# Reading the interface of a minibinder against a bacterial ATPase

The target is an ATPase from Bacteria (possibly one domain of it), and the binder is a 72-residue minibinder.

Target: MSHVVAVMEREAGLGYRLAGVELREASTAEEMGRKVEALSADPGVRLVLLDEDMFRGLPAALQRKLEESRMPVFLPVPALPLRTGAVRPEEYIARLIRRAVGYQIRIRR
Starting binder: SSESDEELDEIEEAFRKAMEERGGPPEFLRVFEKFIEKLKRHSPEERKELLRIFFTKIPLFAIIALEALANQ

Predicted complex (target, then binder):
């Protein structure tokens, strides 16, 4: 089970899928609502990325519930479609990934 | 605030500086800022795990964070 799941339209989630994030397709706020309910009950899910425009279409009570959720963490995010606005978005993402492999993270305590 | 909250604030500021220096997409800076704010409600152990998951699964943030931390 993936620790990270995205809930959004297929096209909006293409960039997240390229990065390896599991996509649970939702085309409406109602579909998103059902999927986040199921994800809230799944103990293996830690972080849920939500299409921010669709999130705003949820009932206000549900928006608050998701904002207050401690685990999983629900995080509204912008769409990452692989559109023609960037000439080679796949190459840009791949270049970023390649650079991350060569770095060490120092975390102060 | 607690000692771990100060660490989160340091991470956020380093990320902001790196995003600004690299001309990174501002919408993802907003996402990271929101994520950090949510983590303030979590234990130090949960914060470490969630940060690791976030940077492992969204490489754009991982690259910027690694460069910011490595240049301290």
């Amino acid at each position: 089970m993936s620790h990270v799941v995205a809930v959004m339209e297929r096209e909006a989630g293409l960039g997240y899928r390229l990065a390896g994030v599991e996509l649970r397709e939702a085309s409406t706020a109602e579909e998103m609502g059902r999927k986040v309910e199921a994800l809230s009950a799944d103990p293996g899910v830690r972080l849920v990325l939500l299409d921010e425009d669709m999130f705003r279409g949820l009932p206000a009570a549900l928006q608050r519930k998701l904002e207050e959720s401690r685990m999983p963490v629900f995080l509204p995010v912008p769409a990452l479609p692989l559109r023609t606005g960037a000439v080679r978005p796949e190459e840009y993402i791949a270049r970023l990934i390649r650079r991350a492999v060569g770095y060490q993270i120092r975390i102060r305590r | 605030s607690s000692e771990s909250d100060e660490e989160l604030d340091e991470i956020e500021e380093a990320f902001r500086k790196a995003m600004e220096e690299r001309g990174g997409p501002p919408e993802f800076l907003r996402v990271f800022e929101k994520f950090i704010e949510k983590l303030k409600r979590h234990s130090p152990e949960e914060r470490k795990e969630l940060l690791r998951i976030f940077f492992t699964k969204i490489p754009l943030f991982a690259i910027i964070a690694l460069e910011a931390l490595a240049n301290q």

Every structure and binding effect described here was computed, not measured; the effects are plausible, but they are predictions only.

## The tail and the outer face of helix 2

Relative to the starting design, which served as the reference, A62S with Q72D was predicted to bind about the same. A62 sits in helix 4 and Q72 is the last residue of the chain. Neither had a lasting contact with the target, and neither S62 nor D72 gained one. The binder shifted a little, and its L50 picked up the target's M71. With both sites off the interface, a small polar change and a new charge probably had little to act on. The reference stayed unchanged.

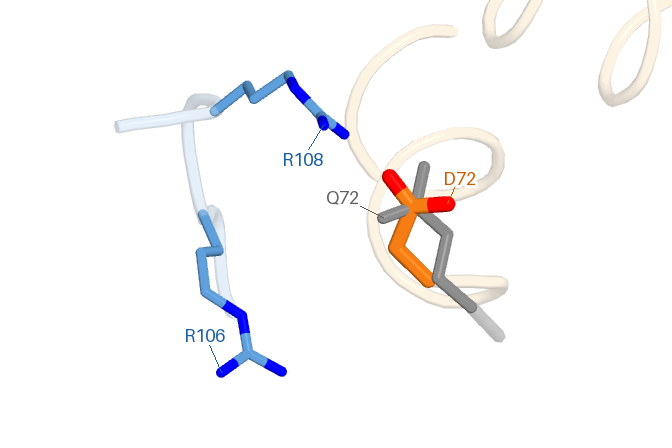
Q72D in the binder, with the old side chain in gray, the new one in orange and the target's R106 and R108 in blue. These views use one predicted model apiece and draw its polar contacts as dashes; the text follows the consensus of the predictions, so the two can differ.

The next variant modeled G24M, F28H and I63E, and it appeared to impair predicted binding to the target severely. G24 is in the loop before helix 2 and touched nothing. F28, in helix 2, had packed against the target's P78, while I63 in helix 4 made only marginal contact with the target's L96. The model gave no reliable placement for the mutant, so its new contacts can't be read. Histidine is more polar than phenylalanine, which may suit a proline surface less well, but three mutations came together. None was kept.

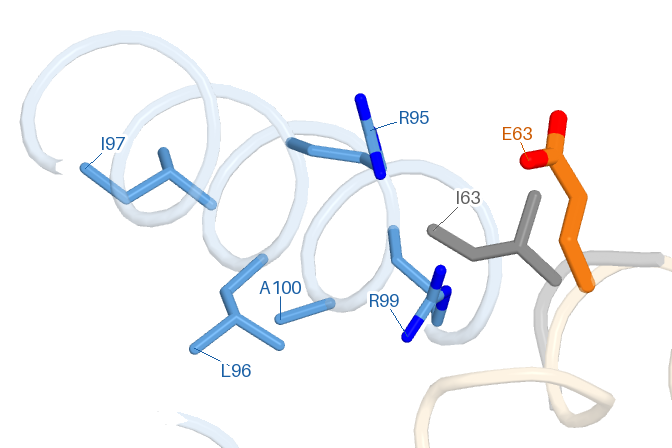
I63E in the binder, near the target's R95, L96, I97, R99 and A100.

E27D in helix 2 and L50V in helix 3, both within the binding region, were predicted to disfavor binding strongly. E27 had rested on the target's P78, and L50 on the target's R46 and V73. Again the complex had no dependable pose. Both replacements keep the character of the original but are shorter, so lost reach is a possible reason. The pair can't be separated, and the reference stood.

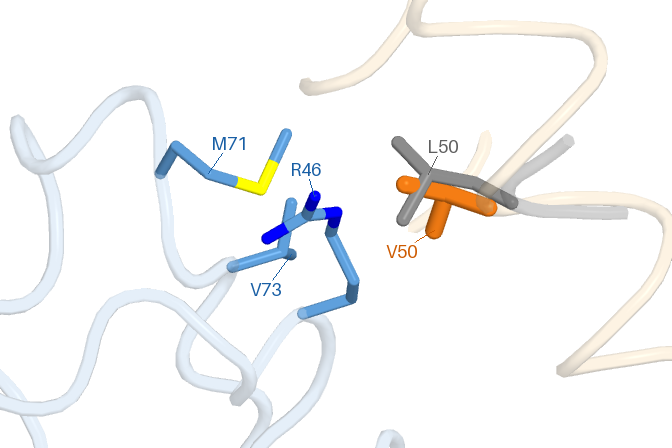
L50V in the binder, facing the target's R46, M71 and V73.

Against the reference, the F28I, V31A, K48E variant was predicted to lose on affinity. I28 still packed on the target's P78. V31, also in helix 2, had covered the target's L75 and V77, but A31 kept only V77. K48 in helix 3 had no lasting target contact, and neither did E48. The smaller alanine probably left L75 less well covered, though the three mutations weren't tested apart. None was carried forward.

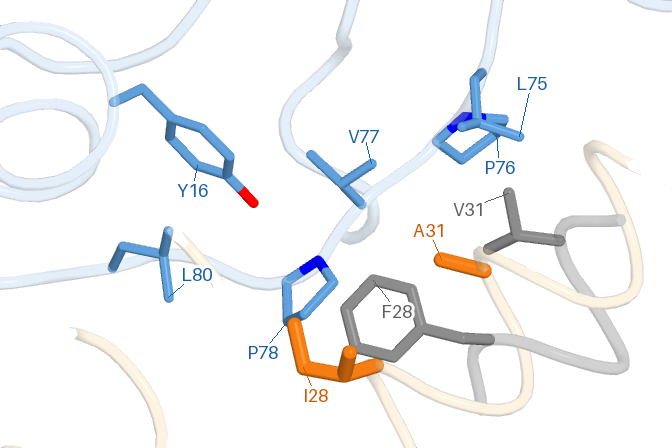
V31A and F28I in the binder, with the target's Y16, L75, P76, V77, P78 and L80.

## The hydrophobic core around F54 and the K38 site

Relative to the reference, F54W with P59L was predicted to bind far worse. F54 is in helix 3 and had packed on the target's L75. P59, at the start of helix 4, had no steady contact. The mutant complex couldn't be placed with confidence, so the cause stays open. Tryptophan is bulkier than phenylalanine, and the space may not have allowed for it. The reference remained as it was.

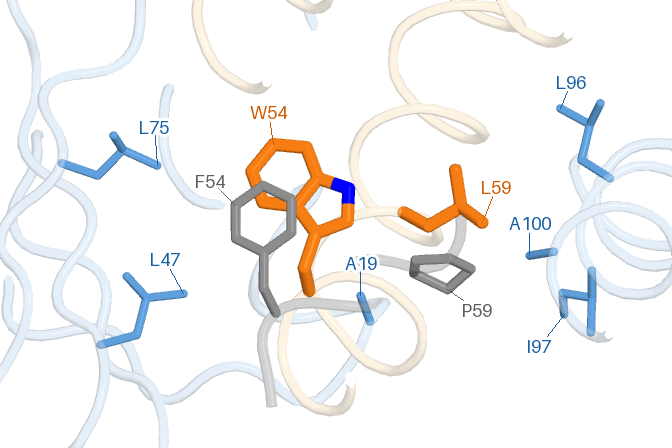
P59L and F54W in the binder, near the target's A19, L47, L75, L96, I97 and A100.

The next variant modeled F28V, V31A and I63P, and it appeared to impair predicted binding to the target. V28 kept only a marginal touch on the target's P78, where F28 had packed firmly. A31 again held the target's V77 but not L75. P63 gained a contact with the target's P89, which evidently didn't make up the difference. Valine and alanine are both smaller than what they replaced, so thinner nonpolar cover is a reasonable inference. All three mutations were dropped.

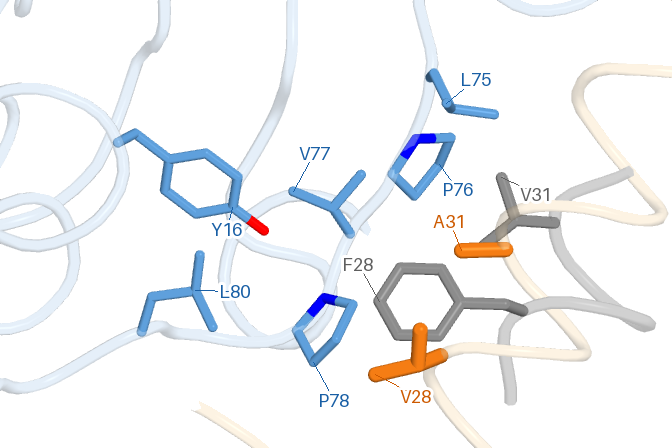
V31A and F28V in the binder, with the target's Y16, L75, P76, V77, P78 and L80.

E7D in helix 1, R30K in helix 2 and F54L in helix 3 were together predicted to disfavor binding strongly. Position 7 touched nothing before or after. R30 had only brushed the target's E52, and K30 lost even that. L54 gave up the target's L75 for a slight touch on the target's L47, and the binder's R41 lost its hydrogen bond to the backbone of the target's E67. Leucine is smaller than phenylalanine and has no aromatic ring, so it probably filled this spot less well. The reference didn't change.

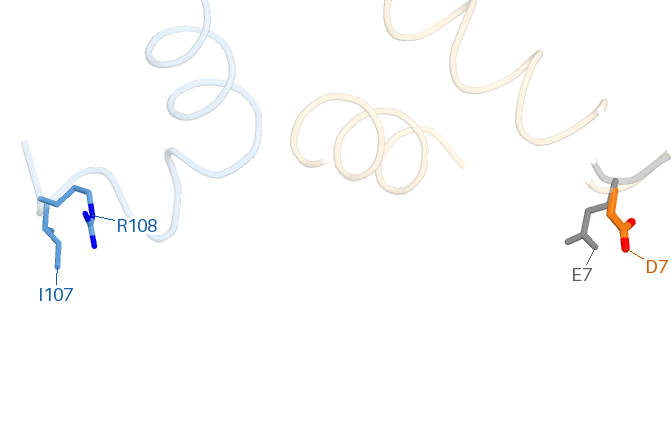
E7D in the binder, near the target's I107 and R108.

Against the reference, the K38W, K48Y, I58W variant was predicted to lose heavily on affinity. K38, in helix 2, had done several jobs: a salt bridge with the target's E67, hydrogen bonds to the backbone of the target's E67 and F74, and packing on the target's V73. K48 had no contact, and I58, in the loop after helix 3, only grazed the target's L49. No trustworthy pose came out for the mutant. Tryptophan has no charge to offer E67, which may be part of the loss. Nothing was carried forward.

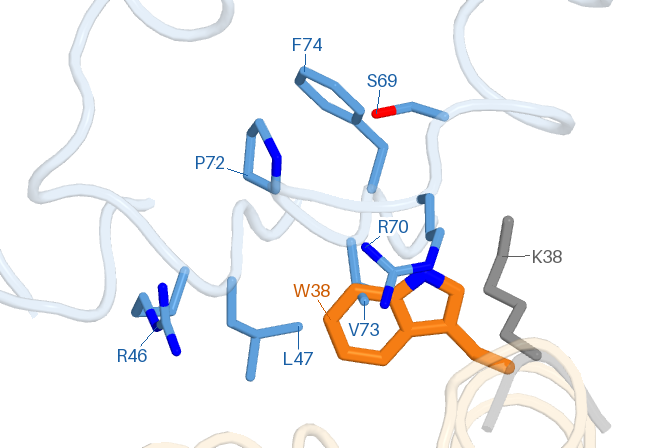
K38W in the binder, laid onto the earlier design's pose, with the target's R46, L47, S69, R70, P72, V73 and F74.

## Helix 3 at position 53 and helix 4 at position 63

Relative to the reference, I53L with I63E was predicted to bind better. I53, in helix 3, had packed on the target's H3, V4 and R46, and L53 kept V4 and R46. In helix 4, E63 packed on the target's L96 and formed a salt bridge with the target's R99, where I63 had barely reached L96. The binder's L50 also gained the target's M71. A negative side chain suits the positive R99, though the two mutations weren't tested separately. Both were carried forward, and this variant became the new reference.

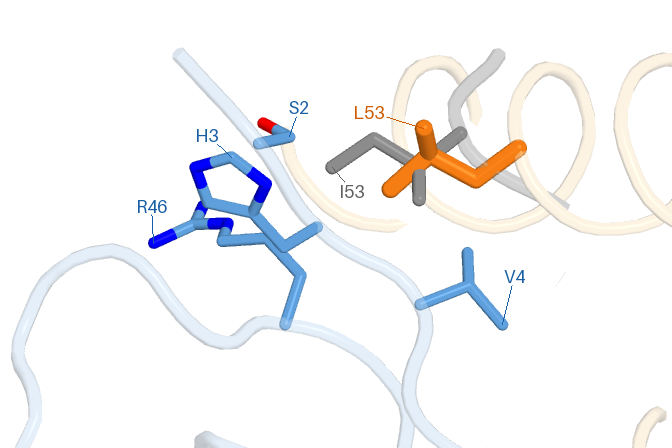
I53L in the binder, near the target's S2, H3, V4 and R46.

## The loop at G24 and the start of helix 2

The next variant added G24M and E27A to the new reference, and it appeared to leave predicted binding about unchanged. M24 touched nothing, just like G24. A27 still packed on the target's P78. Elsewhere the binder's P59 gained the target's Y16 and L60 gained the target's L80 and P81, while L50 lost the target's M71. Against an uncharged proline, the charge on E27 was probably not essential. Neither mutation was adopted.

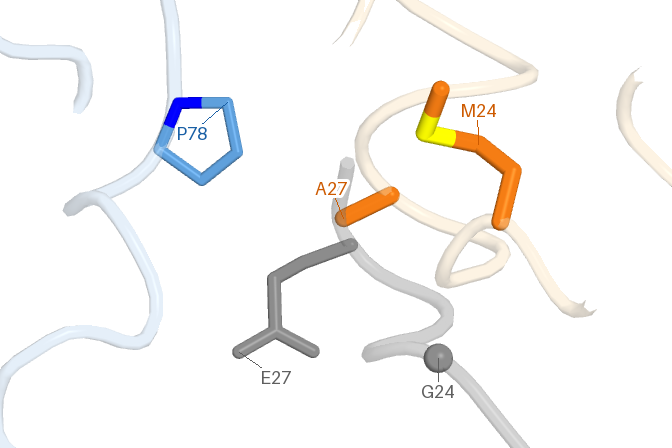
E27A and G24M in the binder, with the target's P78.

A18V in helix 1 and G24M in the loop were together predicted to disfavor binding. Neither position had a steady target contact before or after. The binder shifted, and L50 lost the target's M71, but the previous variant lost that contact too without a predicted penalty. The contacts therefore don't explain the result. The reference stayed in place.

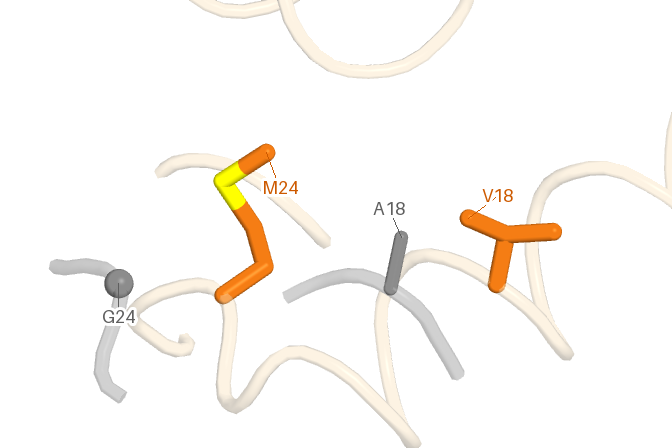
A18V and G24M in the binder, with no target residue close enough to be drawn.

Against the reference, the G24M, E27A, F28H variant was predicted to lose on affinity. A27 again packed on the target's P78 and M24 again touched nothing, but H28 left P78 for marginal contacts with the target's A79 and P81. P59 gained the target's Y16. G24M and E27A alone had come out about level, so the predicted loss can be assigned to F28H in this background. The likely reason is that histidine is smaller and more polar than phenylalanine on a nonpolar surface. The reference was kept.

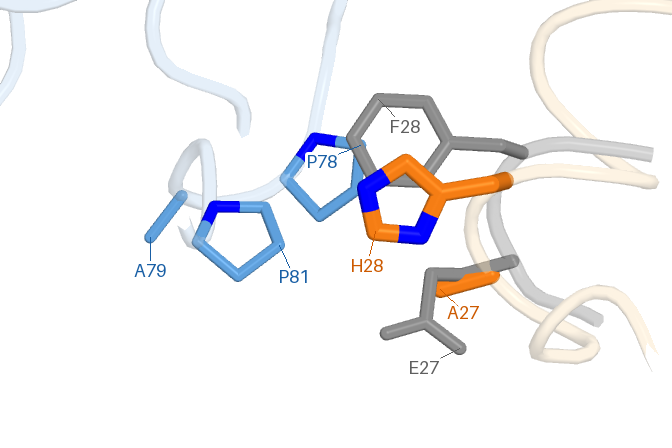
F28H and E27A, with the old binder laid onto the new pose, near the target's P78, A79 and P81.

Relative to the reference, V31Y, E46I and L53N together were predicted to bind far worse. V31 had packed on the target's L75 and V77, E46 in helix 3 had formed a salt bridge with the target's R70, and L53 had packed on the target's V4 and R46. The mutant had no credible docked position. Isoleucine can't pair with the charge on R70, but a bulkier residue at 31 and a polar one at 53 came in at the same time. All three were discarded.

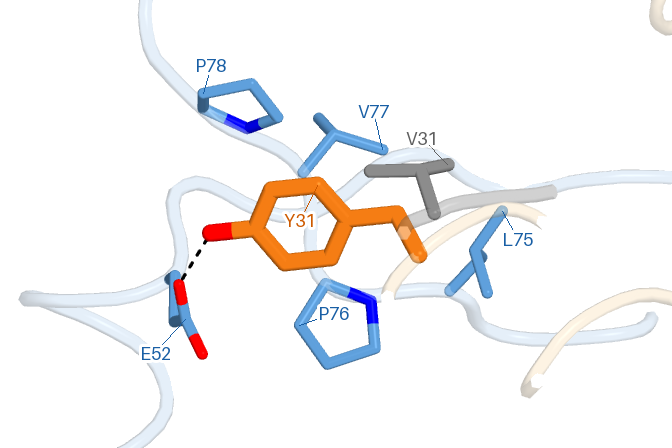
V31Y in the binder, with the target's E52, L75, P76, V77 and P78.

The next variant modeled G24M, E27A and F61Y, and it appeared to enhance predicted binding to the target. F61 is in helix 4, and neither it nor Y61 had a steady target contact. A27 held the target's P78, F28 gained the target's P81, P59 gained Y16 and L60 gained L80, while V31 and K34 lost the target's L75. The same variant without F61Y had come out about level, so the tyrosine seems to matter in this background. The contacts don't show how. All three mutations were carried forward, giving a new reference.

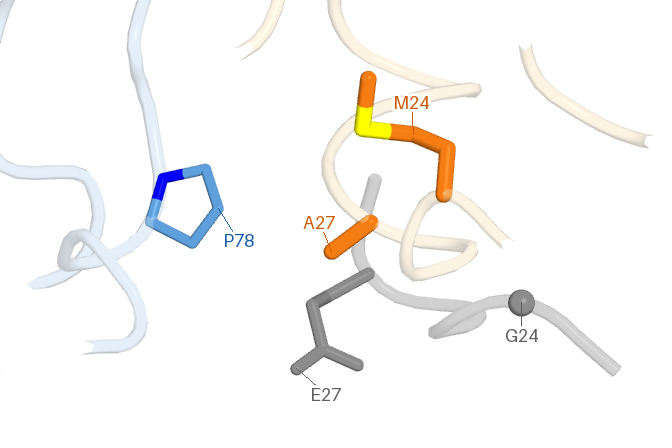
E27A and G24M in the binder, with the target's P78.

## K38 again, the end of helix 3, and the F28 patch

E13A in helix 1 and K38M in helix 2 were together predicted to disfavor binding. Position 13 had no target contact either way. K38 had hydrogen-bonded to the backbone of the target's E67 and packed on the target's V73 and L75, but M38 kept only V73. V31 regained L75, and F54 lost the target's L47. Methionine is nonpolar and carries no charge, so it probably couldn't replace the lysine's polar role beside E67. The reference was unchanged.

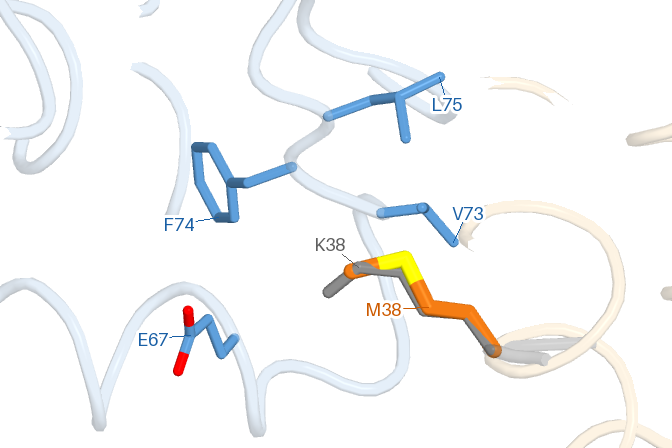
K38M, with the old binder laid onto the new pose, near the target's E67, V73, F74 and L75.

Against the reference, the K57R, I58M variant was predicted to lose heavily on affinity. Locally the contacts grew: R57, at the end of helix 3, held the target's V4 and added V21, while M58 held L49 and added Y16. Further away, F28 lost the target's P81 and L60 lost both L80 and P81, although V31 and K34 regained L75. Losing those nonpolar contacts may have mattered, but the contacts don't clearly account for so large a drop. Neither mutation was kept.

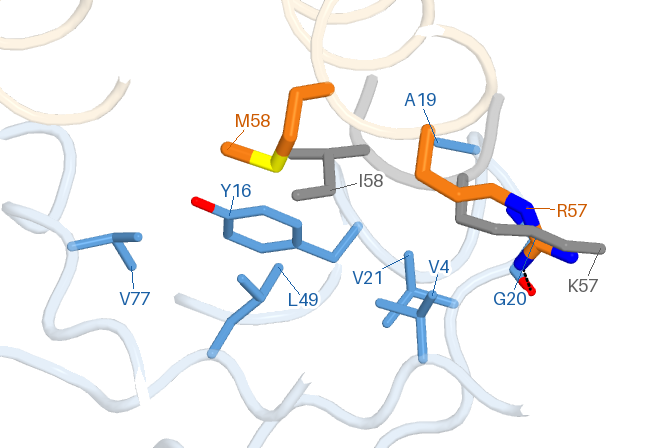
K57R and I58M in the binder, with the target's V4, Y16, A19, G20, V21, L49 and V77.

Relative to the reference, R22M with F54Y was predicted to bind far worse. M22, in helix 1, gained the target's Y92, R95, L96 and R99, and M24 gained Y92. V31 regained L75 and added P78. Y54 kept the target's L75 but lost L47. K38 lost L75, R41 lost its hydrogen bond to the backbone of the target's E68, and P59 lost Y16. Tyrosine's added hydroxyl is polar and may sit poorly against leucines, though R22M changed alongside it. The reference stood.

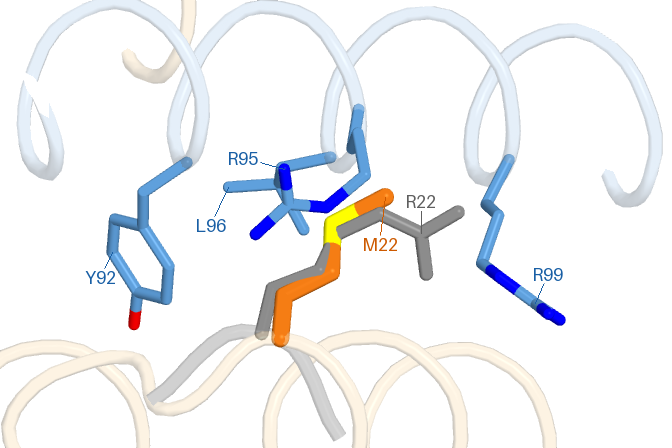
R22M, with the old binder laid onto the new pose, near the target's Y92, R95, L96 and R99.

The next variant modeled F28H and V31A, and it appeared to impair predicted binding to the target severely. F28 had covered the target's P78, L80 and P81, but H28 kept only P78. A31 held the target's V77, as V31 had. K38 lost L75, P59 lost Y16 and L60 lost P81, while I58 gained Y16. The smaller, more polar histidine probably gave up much of the nonpolar cover. Neither mutation was adopted.

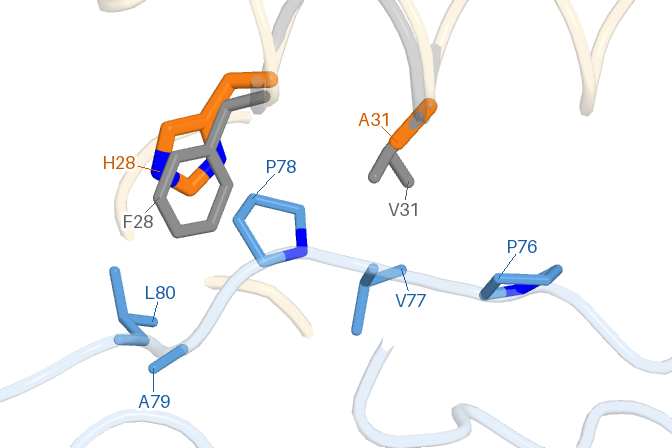
F28H and V31A, with the old binder laid onto the new pose, near the target's P76, V77, P78, A79 and L80.

The best design overall was therefore the reference carrying G24M, E27A, I53L, F61Y and I63E, predicted to bind far better than the start.

Final binder: SSESDEELDEIEEAFRKAMEERGMPPAFLRVFEKFIEKLKRHSPEERKELLRLFFTKIPLYAEIALEALANQ

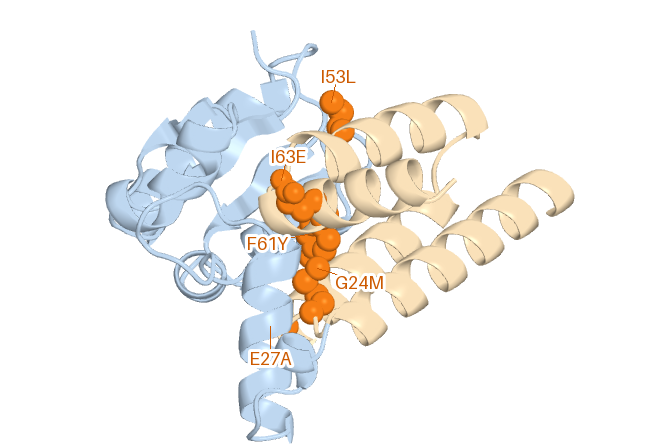
The whole final complex, with the target in pale blue, the binder in pale orange and the side chains that differ from the start as orange spheres.

## What this target wants from a binder

The predictions favor a nonpolar helix face against the target's L75, V77, P78, L80 and P81. F28 is the clearest anchor: histidine cost predicted affinity when isolated, and isoleucine and valine appeared only in weaker variants. V31 looks worth keeping, since alanine and tyrosine did poorly there, though always alongside other changes. F54 is best left as phenylalanine, because tryptophan, leucine and tyrosine all came with large predicted losses, again in combinations.

Around that core, the predictions favor matched charges. K38 should stay a lysine beside the target's E67, and E46 has a partner in the target's R70, as E49 does in R46, though E49 was never varied. At position 53, leucine was accepted near the target's V4 and R46, while asparagine appeared in a much weaker combination. L50 is probably best kept at full length.

Position 27 seems to need no charge, as alanine still packed on P78. F61Y looks helpful in the predictions for reasons the contacts don't reveal. I63E is less certain: it arrived with I53L, and its salt bridge with the target's R99 is absent from the final interface. What to avoid is a polar or undersized side chain at position 28 or 31, an uncharged one at K38, and the assumption that extra local contacts at K57 and I58 will mean stronger predicted binding.